# Mutating a nanobody against a bacterial DUF6948 protein

The target was a bacterial DUF6948 domain-containing protein.

Target sequence: MIGKTCIIRTNSAGVFLGTVKERKGKEVLLTDARRIWYWDGAATLSQLANEGTSKPGNCKFPAPVAEVLLTEAIEIIPATEAAIASIAAVPAWKK

Starting nanobody, numbered sequentially along the chain: DVQLQASGGGSVQAGGSLRLSCVASQNVSSFKYTGWYRQVPGSQRERVALIYKDRPAYAGSVEGRFTISRDNAKNSIYLQMNNLKPEDSAVYYCRALLSDGYWGQGTQVTVSS

Modelled complex:
Amino acid sequence: MIGKTCIIRTNSAGVFLGTVKERKGKEVLLTDARRIWYWDGAATLSQLANEGTSKPGNCKFPAPVAEVLLTEAIEIIPATEAAIASIAAVPAWKK
Amino acid sequence: DVQLQASGGGSVQAGGSLRLSCVASQNVSSFKYTGWYRQVPGSQRERVALIYKDRPAYAGSVEGRFTISRDNAKNSIYLQMNNLKPEDSAVYYCRALLSDGYWGQGTQVTVSS
Repeated sequence: MIGKTCIIRTNSAGVFLGTVKERKGKEVLLTDARRIWYWDGAATLSQLANEGTSKPGNCKFPAPVAEVLLTEAIEIIPATEAAIASIAAVPAWKK
Repeated sequence: DVQLQASGGGSVQAGGSLRLSCVASQNVSSFKYTGWYRQVPGSQRERVALIYKDRPAYAGSVEGRFTISRDNAKNSIYLQMNNLKPEDSAVYYCRALLSDGYWGQGTQVTVSS
């Protein structure tokens, strides 16, 4: 997992795509992390990790942050190169 | 089956600009995505910029300084690199994904302070 770009579901802080820098127990330090606030165009996080989104305009992904420490990760799914590219190309959601 | 030829590297002083080119052996509009990676010796290749279905995306370290573009008529992908920093020194590789992924040959970029 270290050095791989993954989708991470947390217990109570939502979902992220990011590169895993460190892991300790349930804690995951991500670099270049992008919150997945709401996604469309994939049925599950498994499909999102394998294929990306077919509806990038409906997704709500804020601009990435340089680092985030997730304190309660519950699943970590390595993303394919195609999925990473698809998610990276979703326009930044901001108000 | 797909061949990618990268060029345009060179030496430049900090603050300068370079334009990298990558020519593909087939229509660049048929790829799922095209992009640029870079590598410093002893490290893994890192993504710099990509185009996925006509949408560009950039690594945070280059956003606002680098621009990726595509010219379908010339089967080419470009990386315009402005305000170059010594940290941008690396071998740059173009990448394309169809059913399989393909790499171009690297082109060296050296930025001196």

All structures and changes in binding described here were computed, not measured.

## Mutant 1

Three nanobody residues changed: tyrosine 52 to phenylalanine, arginine 55 to tyrosine and serine 99 to asparagine. In CDR2, Tyr52 had rested on the target's Ala85 and Ser86, and Arg55 on its Pro56, Ala89 and Pro91. Ser99, in CDR3, had no lasting contact.

Predicted binding was greatly improved, and this mutant became the incumbent, the design to be mutated next. Phe52 met the target's Pro56 and Ser86, while Tyr55 lay against Pro56, Gly57 and Pro91 and hydrogen-bonded to the Gly57 backbone. Asn99 stayed free. The nanobody's Lys53 gained contact with target Ser54, and its Ala57 drew away from Ala88. Aromatic rings pack well against proline, a plausible source of the gain, though no mutation was tested alone.

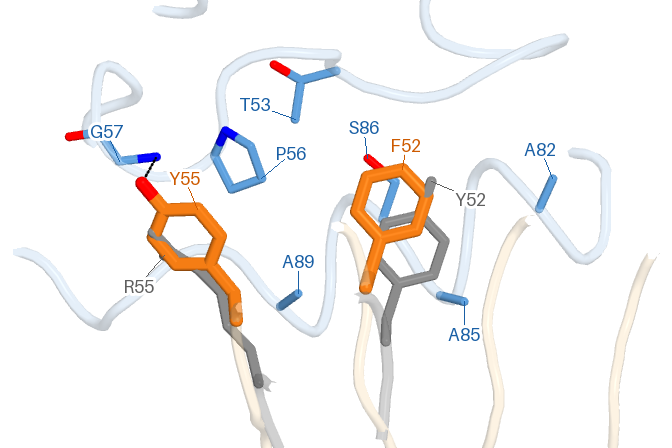
Tyrosine 52 to phenylalanine and arginine 55 to tyrosine, with old side chains gray, new ones orange and target residues, including Pro56, Gly57 and Ser86, blue. These views use one predicted model apiece and draw its polar contacts as dashes; a bond that most other predictions lack is treated as absent in the text.

## Mutant 2

The mutations were phenylalanine 52 to leucine, tyrosine 55 to phenylalanine and leucine 97 to isoleucine. The first two altered the rings beside target Pro56; Leu97, in CDR3, had touched the target's Glu81 and Ala82.

The mutant ranked far worse, with no reliable binding pose. Losing the Tyr55 hydroxyl or reshaping either hydrophobic contact could have been responsible.

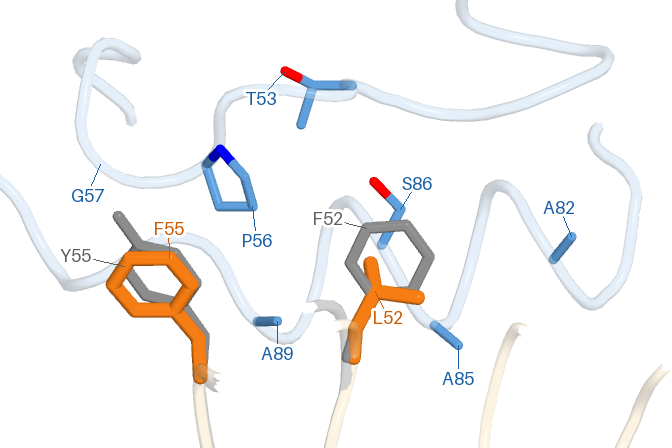
Phenylalanine 52 to leucine and tyrosine 55 to phenylalanine, overlaid on the earlier pose near target Pro56, Gly57 and Ser86.

## Mutant 3

This mutant changed tyrosine 33 to valine and alanine 57 to phenylalanine. Tyr33, in CDR1, had hydrogen-bonded to target Glu81 and packed against it and Ala85. Ala57, in CDR2, had only grazed the target's Ala88 and Ala89.

The predicted effect was strongly negative, and the complex could not be modelled with confidence. Valine may have been too short to replace the ring, or phenylalanine too bulky at 57.

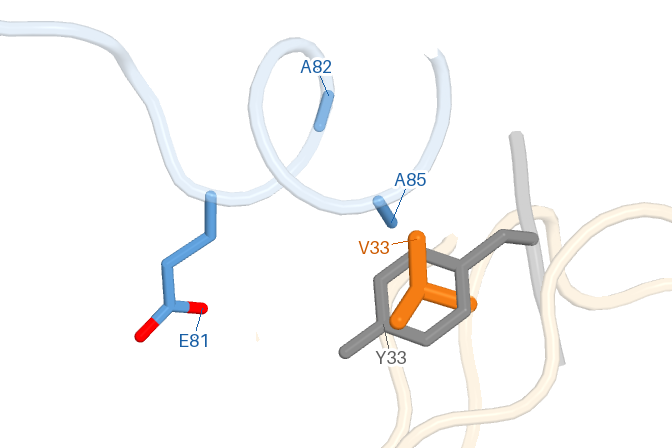
Tyrosine 33 to valine beside target Glu81, Ala82 and Ala85.

## Mutant 4

Next came leucine 50 to isoleucine, phenylalanine 52 to arginine and leucine 97 to isoleucine. Leu50, in CDR2, had covered target Ala85, Phe52 had met Pro56 and Ser86, and Leu97 had touched Glu81 and Ala82.

Predicted binding was sharply reduced, leaving no dependable pose. Arginine probably suited the uncharged patch poorly, although the isoleucines could also have disturbed packing.

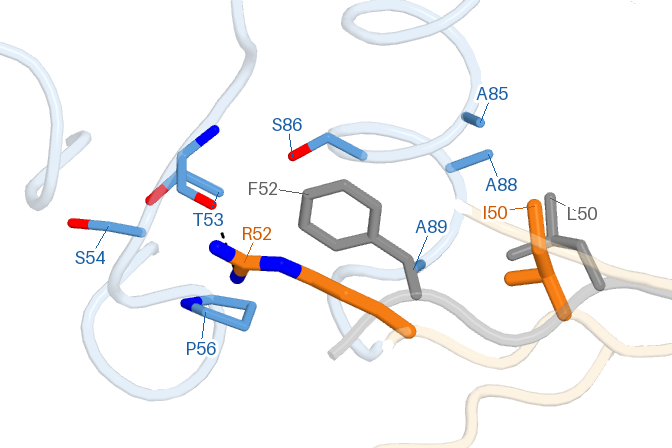
Phenylalanine 52 to arginine and leucine 50 to isoleucine near target Pro56, Ala85 and Ser86.

## Mutant 5

The mutations were phenylalanine 52 to tyrosine, tyrosine 55 to asparagine and leucine 98 to threonine. Both rings had contacted target Pro56, with Tyr55 also reaching Gly57 and Pro91. Leu98, in CDR3, had no regular partner.

The combination was predicted to be very harmful, and its placement was uncertain. Since the starting design had accommodated Tyr52, the likelier cause was the short, polar Asn55, which offered the prolines little surface.

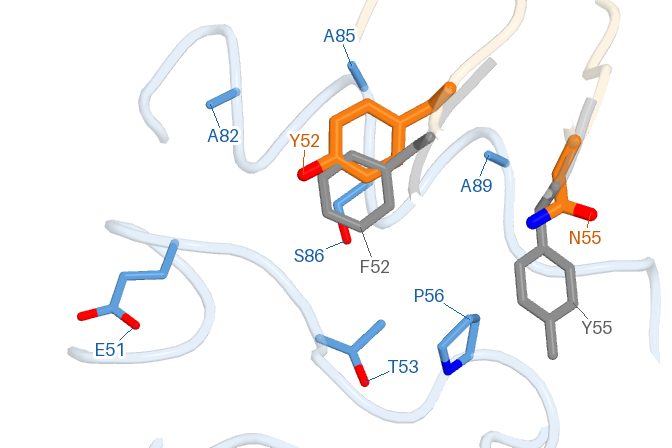
Phenylalanine 52 to tyrosine and tyrosine 55 to asparagine near target Pro56, Ser86 and Ala89.

## Mutant 6

Here the changes were tyrosine 33 to aspartate and lysine 53 to phenylalanine. Tyr33 had engaged the target's Glu81 and Ala85, and Lys53 its loop residue Ser54.

This mutant ranked far below the incumbent and yielded no trustworthy complex. Aspartate would be expected to repel Glu81, while the part played by Phe53 remained unknown.

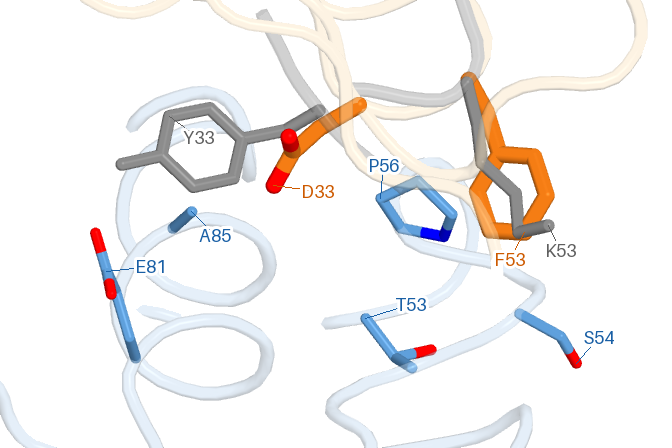
Tyrosine 33 to aspartate and lysine 53 to phenylalanine with target Ser54, Glu81 and Ala85.

## Mutant 7

Phenylalanine 52 to arginine was paired with leucine 97 to asparagine. Phe52 had lain against target Pro56 and Ser86, and Leu97 against Glu81 and Ala82.

The predicted effect was again strongly negative, with no clear docking arrangement. Both mutations put polar groups in place of hydrocarbon, and burying them may have cost too much.

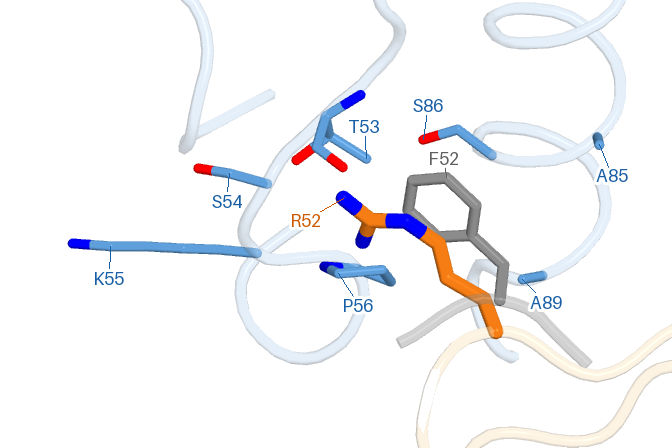
Phenylalanine 52 to arginine, overlaid on the earlier pose near target Lys55, Pro56 and Ser86.

## Mutant 8

This mutant combined phenylalanine 52 to tyrosine with lysine 53 to glycine. Phe52 had touched the target's Pro56 and Ser86, and Lys53 its Ser54.

Predicted binding was reduced. Tyr52 kept the old contacts and added target Ala89, but Gly53 held no steady contact. The loss of the lysine, perhaps with a looser CDR2 loop, seemed the likelier explanation.

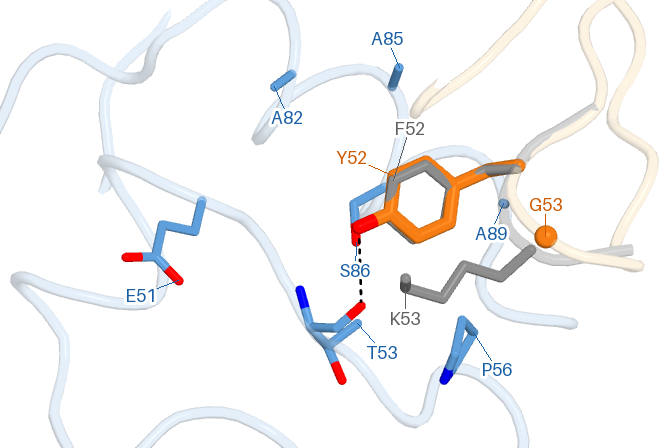
Phenylalanine 52 to tyrosine and lysine 53 to glycine near target Pro56, Ser86 and Ala89.

## Mutant 9

The mutations were tyrosine 55 to asparagine, alanine 57 to valine and arginine 95 to valine. Tyr55 had spanned the target's Pro56, Gly57 and Pro91, and Ala57 had brushed Ala88 and Ala89. Arg95, in CDR3, had formed a salt bridge with target Glu81.

Together they were predicted to be very harmful, and no pose was convincing. Losing either the ring or the charge pair might have sufficed.

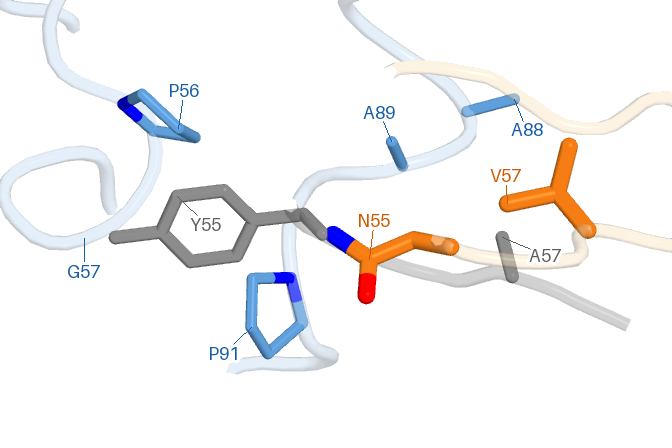
Tyrosine 55 to asparagine and alanine 57 to valine beside target Pro56, Gly57, Ala88 and Pro91.

## Mutant 10

Phenylalanine 52 to isoleucine came with arginine 95 to serine. Phe52 had packed against target Pro56 and Ser86, while Arg95 had paired with Glu81.

The mutant ranked far worse and could not be placed reliably. Isoleucine kept position 52 hydrophobic, so suspicion fell mainly on the lost salt bridge.

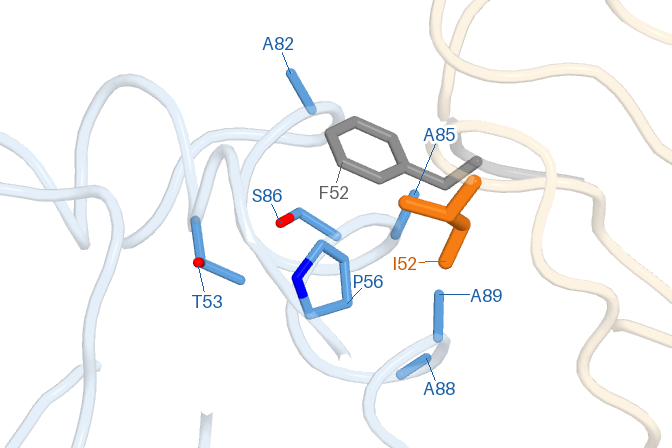
Phenylalanine 52 to isoleucine, overlaid on the earlier pose near target Pro56, Ala85 and Ser86.

## Mutant 11

The changes were tyrosine 33 to serine and leucine 50 to glycine. Both old residues had covered target Ala85, and Tyr33 had also hydrogen-bonded to Glu81.

Predicted binding was greatly reduced, with no secure pose. Alanine presents only a methyl group, so the nanobody probably needed larger side chains to enclose this part of the target helix.

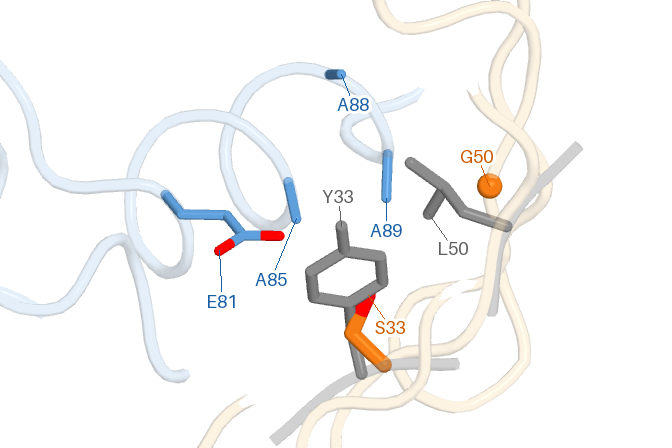
Tyrosine 33 to serine and leucine 50 to glycine near target Glu81 and Ala85.

## Mutant 12

This mutant carried tyrosine 33 to phenylalanine, phenylalanine 52 to tyrosine and leucine 97 to methionine. Tyr33 had met the target's Glu81 and Ala85, Phe52 its Pro56 and Ser86, and Leu97 its Glu81 and Ala82.

The set was predicted to be harmless, ranking about level, and the incumbent stayed. Phe33 gave up the hydrogen bond but packed against target Glu81, Ala82 and Ala85, while Met97 touched only Glu81. Tyr52 kept the old contacts, added Ala89, and hydrogen-bonded to Ser86 and the Thr53 backbone. The hydroxyl at 33 thus seemed dispensable here, though gains at 52 may have offset its loss.

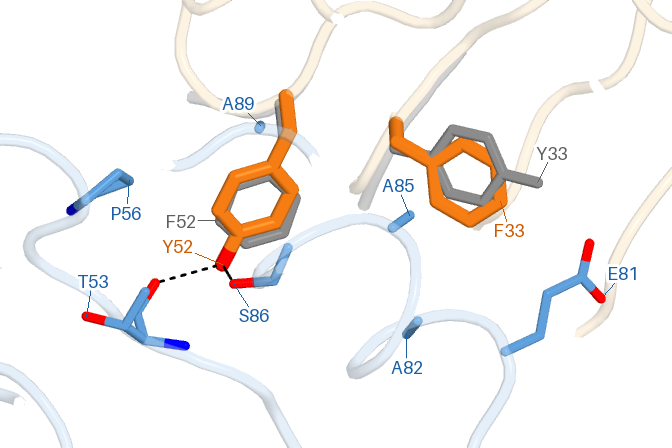
Phenylalanine 52 to tyrosine and tyrosine 33 to phenylalanine with target Thr53, Glu81, Ala85 and Ser86.

## Mutant 13

The mutations were tyrosine 33 to methionine, phenylalanine 52 to serine and alanine 57 to tryptophan. Tyr33 had contacted target Glu81 and Ala85, Phe52 had contacted Pro56 and Ser86, and Ala57 had skimmed Ala88 and Ala89.

The predicted effect was strongly negative, leaving the binding mode unresolved. Lost packing at 33 and 52 or crowding at 57 could each have contributed.

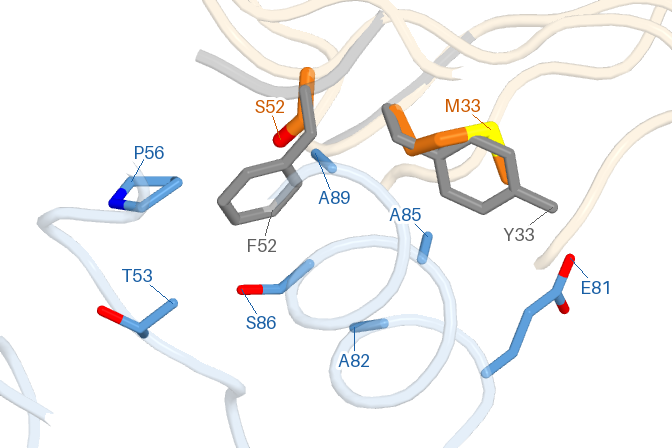
Phenylalanine 52 to serine and tyrosine 33 to methionine, overlaid on the earlier pose near target Pro56, Glu81 and Ser86.

## Mutant 14

Tyrosine 33 to phenylalanine returned, now with leucine 97 to tryptophan. Both old residues had touched target Glu81, Tyr33 through a hydrogen bond as well as packing; Tyr33 also met Ala85, and Leu97 Ala82.

The mutant ranked worse. Phe33 packed as in mutant 12, Trp97 kept the leucine's partners, and the nanobody's Lys53 reached target Pro56. These contacts did not clearly explain the decline; tryptophan may have fitted awkwardly, or the lost hydrogen bond gone uncompensated.

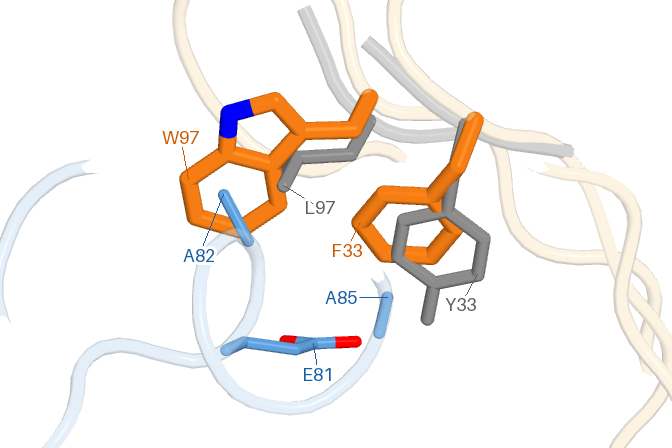
Tyrosine 33 to phenylalanine and leucine 97 to tryptophan against target Glu81, Ala82 and Ala85.

## Mutant 15

The changes were phenylalanine 52 to tryptophan, alanine 57 to valine and arginine 95 to threonine. Phe52 had rested on target Pro56 and Ser86, Ala57 had lain close to Ala88 and Ala89, and Arg95 had bridged to Glu81.

Predicted binding was much reduced, and no credible pose emerged. As in mutants 9 and 10, the salt bridge was removed, although added bulk in CDR2 was another possible cause.

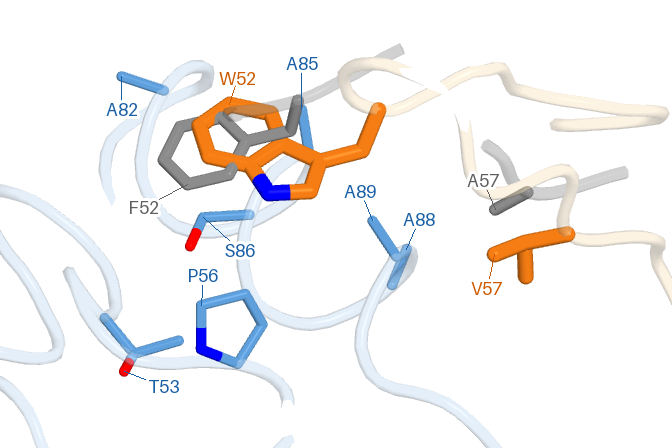
Phenylalanine 52 to tryptophan and alanine 57 to valine near target Pro56, Ser86, Ala88 and Ala89.

## Mutant 16

Serine 29 to asparagine accompanied phenylalanine 52 to valine. Ser29, in CDR1, had no persistent contact, whereas Phe52 had touched target Pro56 and Ser86.

The pair was predicted to be helpful, and this mutant became the incumbent. Val52 left Pro56 and settled against the target's Ala85, Ser86 and Ala89, and the nanobody's Leu50 also reached Ala89. A compact hydrophobic side chain may have let CDR2 sit more snugly on the helix. Asn29 made no steady contact, but an indirect contribution could not be excluded.

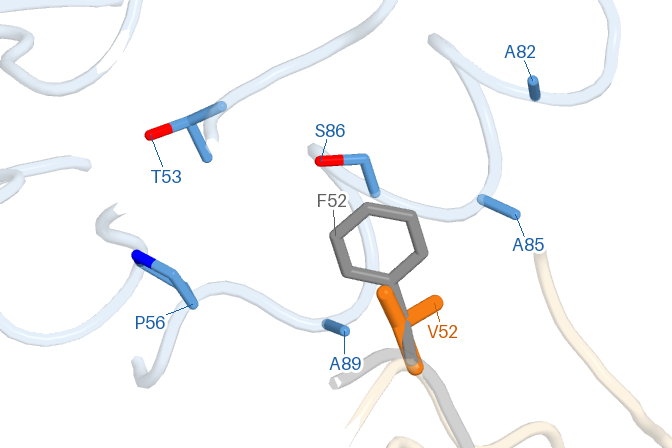
Phenylalanine 52 to valine beside target Pro56, Ala85, Ser86 and Ala89.

## Mutant 17

The mutations were serine 30 to aspartate, valine 52 to tyrosine and tyrosine 55 to threonine. Ser30, in CDR1, had no stable partner, and Val52 had met target Ala85, Ser86 and Ala89. In the new incumbent, Tyr55 packed against target Pro56, Gly57, Ala89 and Pro91.

The mutant ranked far worse, without a well-defined pose. Tyr52 had been tolerated in mutant 12, which pointed toward the loss of the ring at 55, though the new charge at 30 was not tested separately.

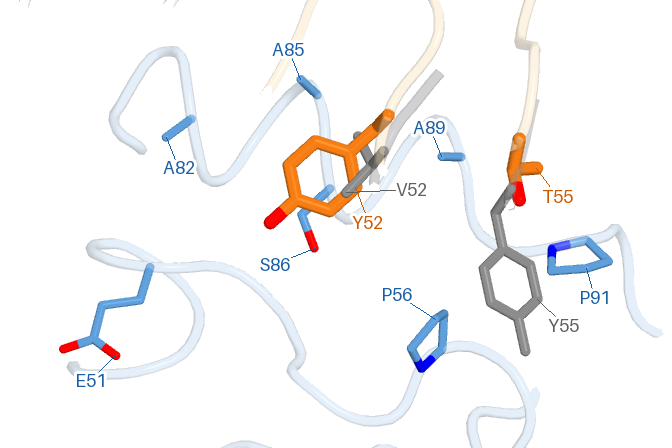
Valine 52 to tyrosine and tyrosine 55 to threonine near target Pro56, Ala89 and Pro91.

## Mutant 18

Leucine 50 to alanine was combined with alanine 57 to asparagine. Leu50 had covered target Ala85 and Ala89, while Ala57 had scarcely reached Ala88 and Ala89.

The predicted effect was strongly negative, and the pose was uncertain. Shortening the leucine probably left a gap, and asparagine brought a polar group toward a nonpolar surface.

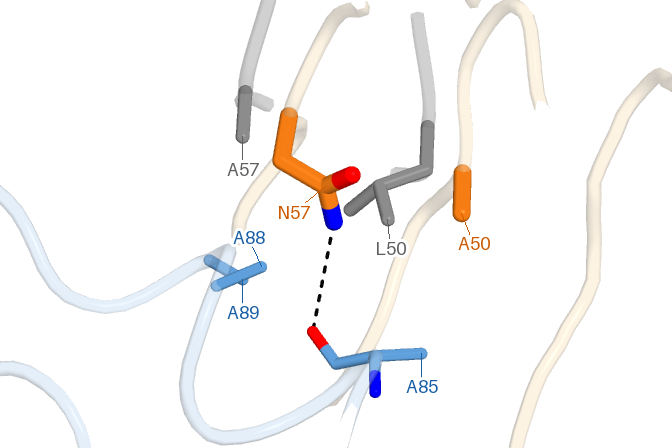
Alanine 57 to asparagine and leucine 50 to alanine beside target Ala85, Ala88 and Ala89.

## What the predictions favored

Mutant 16 was the best design, ranking far above the start with a confidently modelled interface. It carried Asn29, Val52, Tyr55 and Asn99.

Final sequence: DVQLQASGGGSVQAGGSLRLSCVASQNVNSFKYTGWYRQVPGSQRERVALIVKDYPAYAGSVEGRFTISRDNAKNSIYLQMNNLKPEDSAVYYCRALLNDGYWGQGTQVTVSS

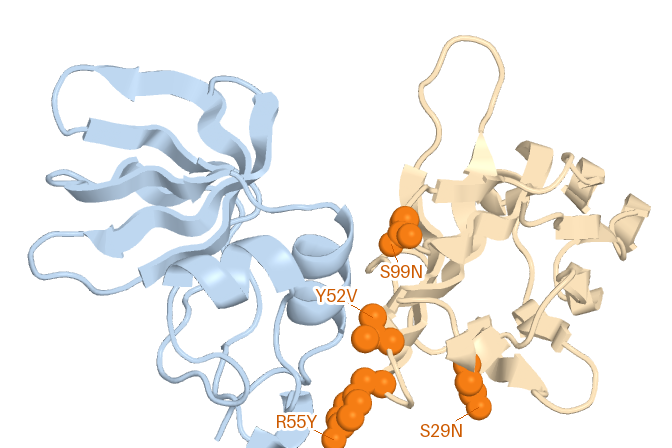
The final complex, with the target pale blue, the nanobody pale orange and side chains differing from the start as orange spheres.

At target Glu81, the predictions favored a salt bridge from the nanobody's Arg95, flanked by an aromatic ring at 33 and leucine, or possibly methionine, at 97. Along the helix face of target Ala85, Ser86 and Ala89, they favored hydrophobic side chains of modest size, Leu50 and Val52. At target Pro56, Gly57 and Pro91, they favored the broad ring of Tyr55, with the nanobody's Lys53 nearby, hydrogen-bonded to the Ser54 backbone in the final model.

Because mutations always came in groups, the warnings were inferences. The predictions argued against removing Arg95 or Tyr55, placing an acid near target Glu81 and, on the nanobody, losing the ring at 33, shrinking Leu50, charging position 52, replacing Lys53 or enlarging Ala57.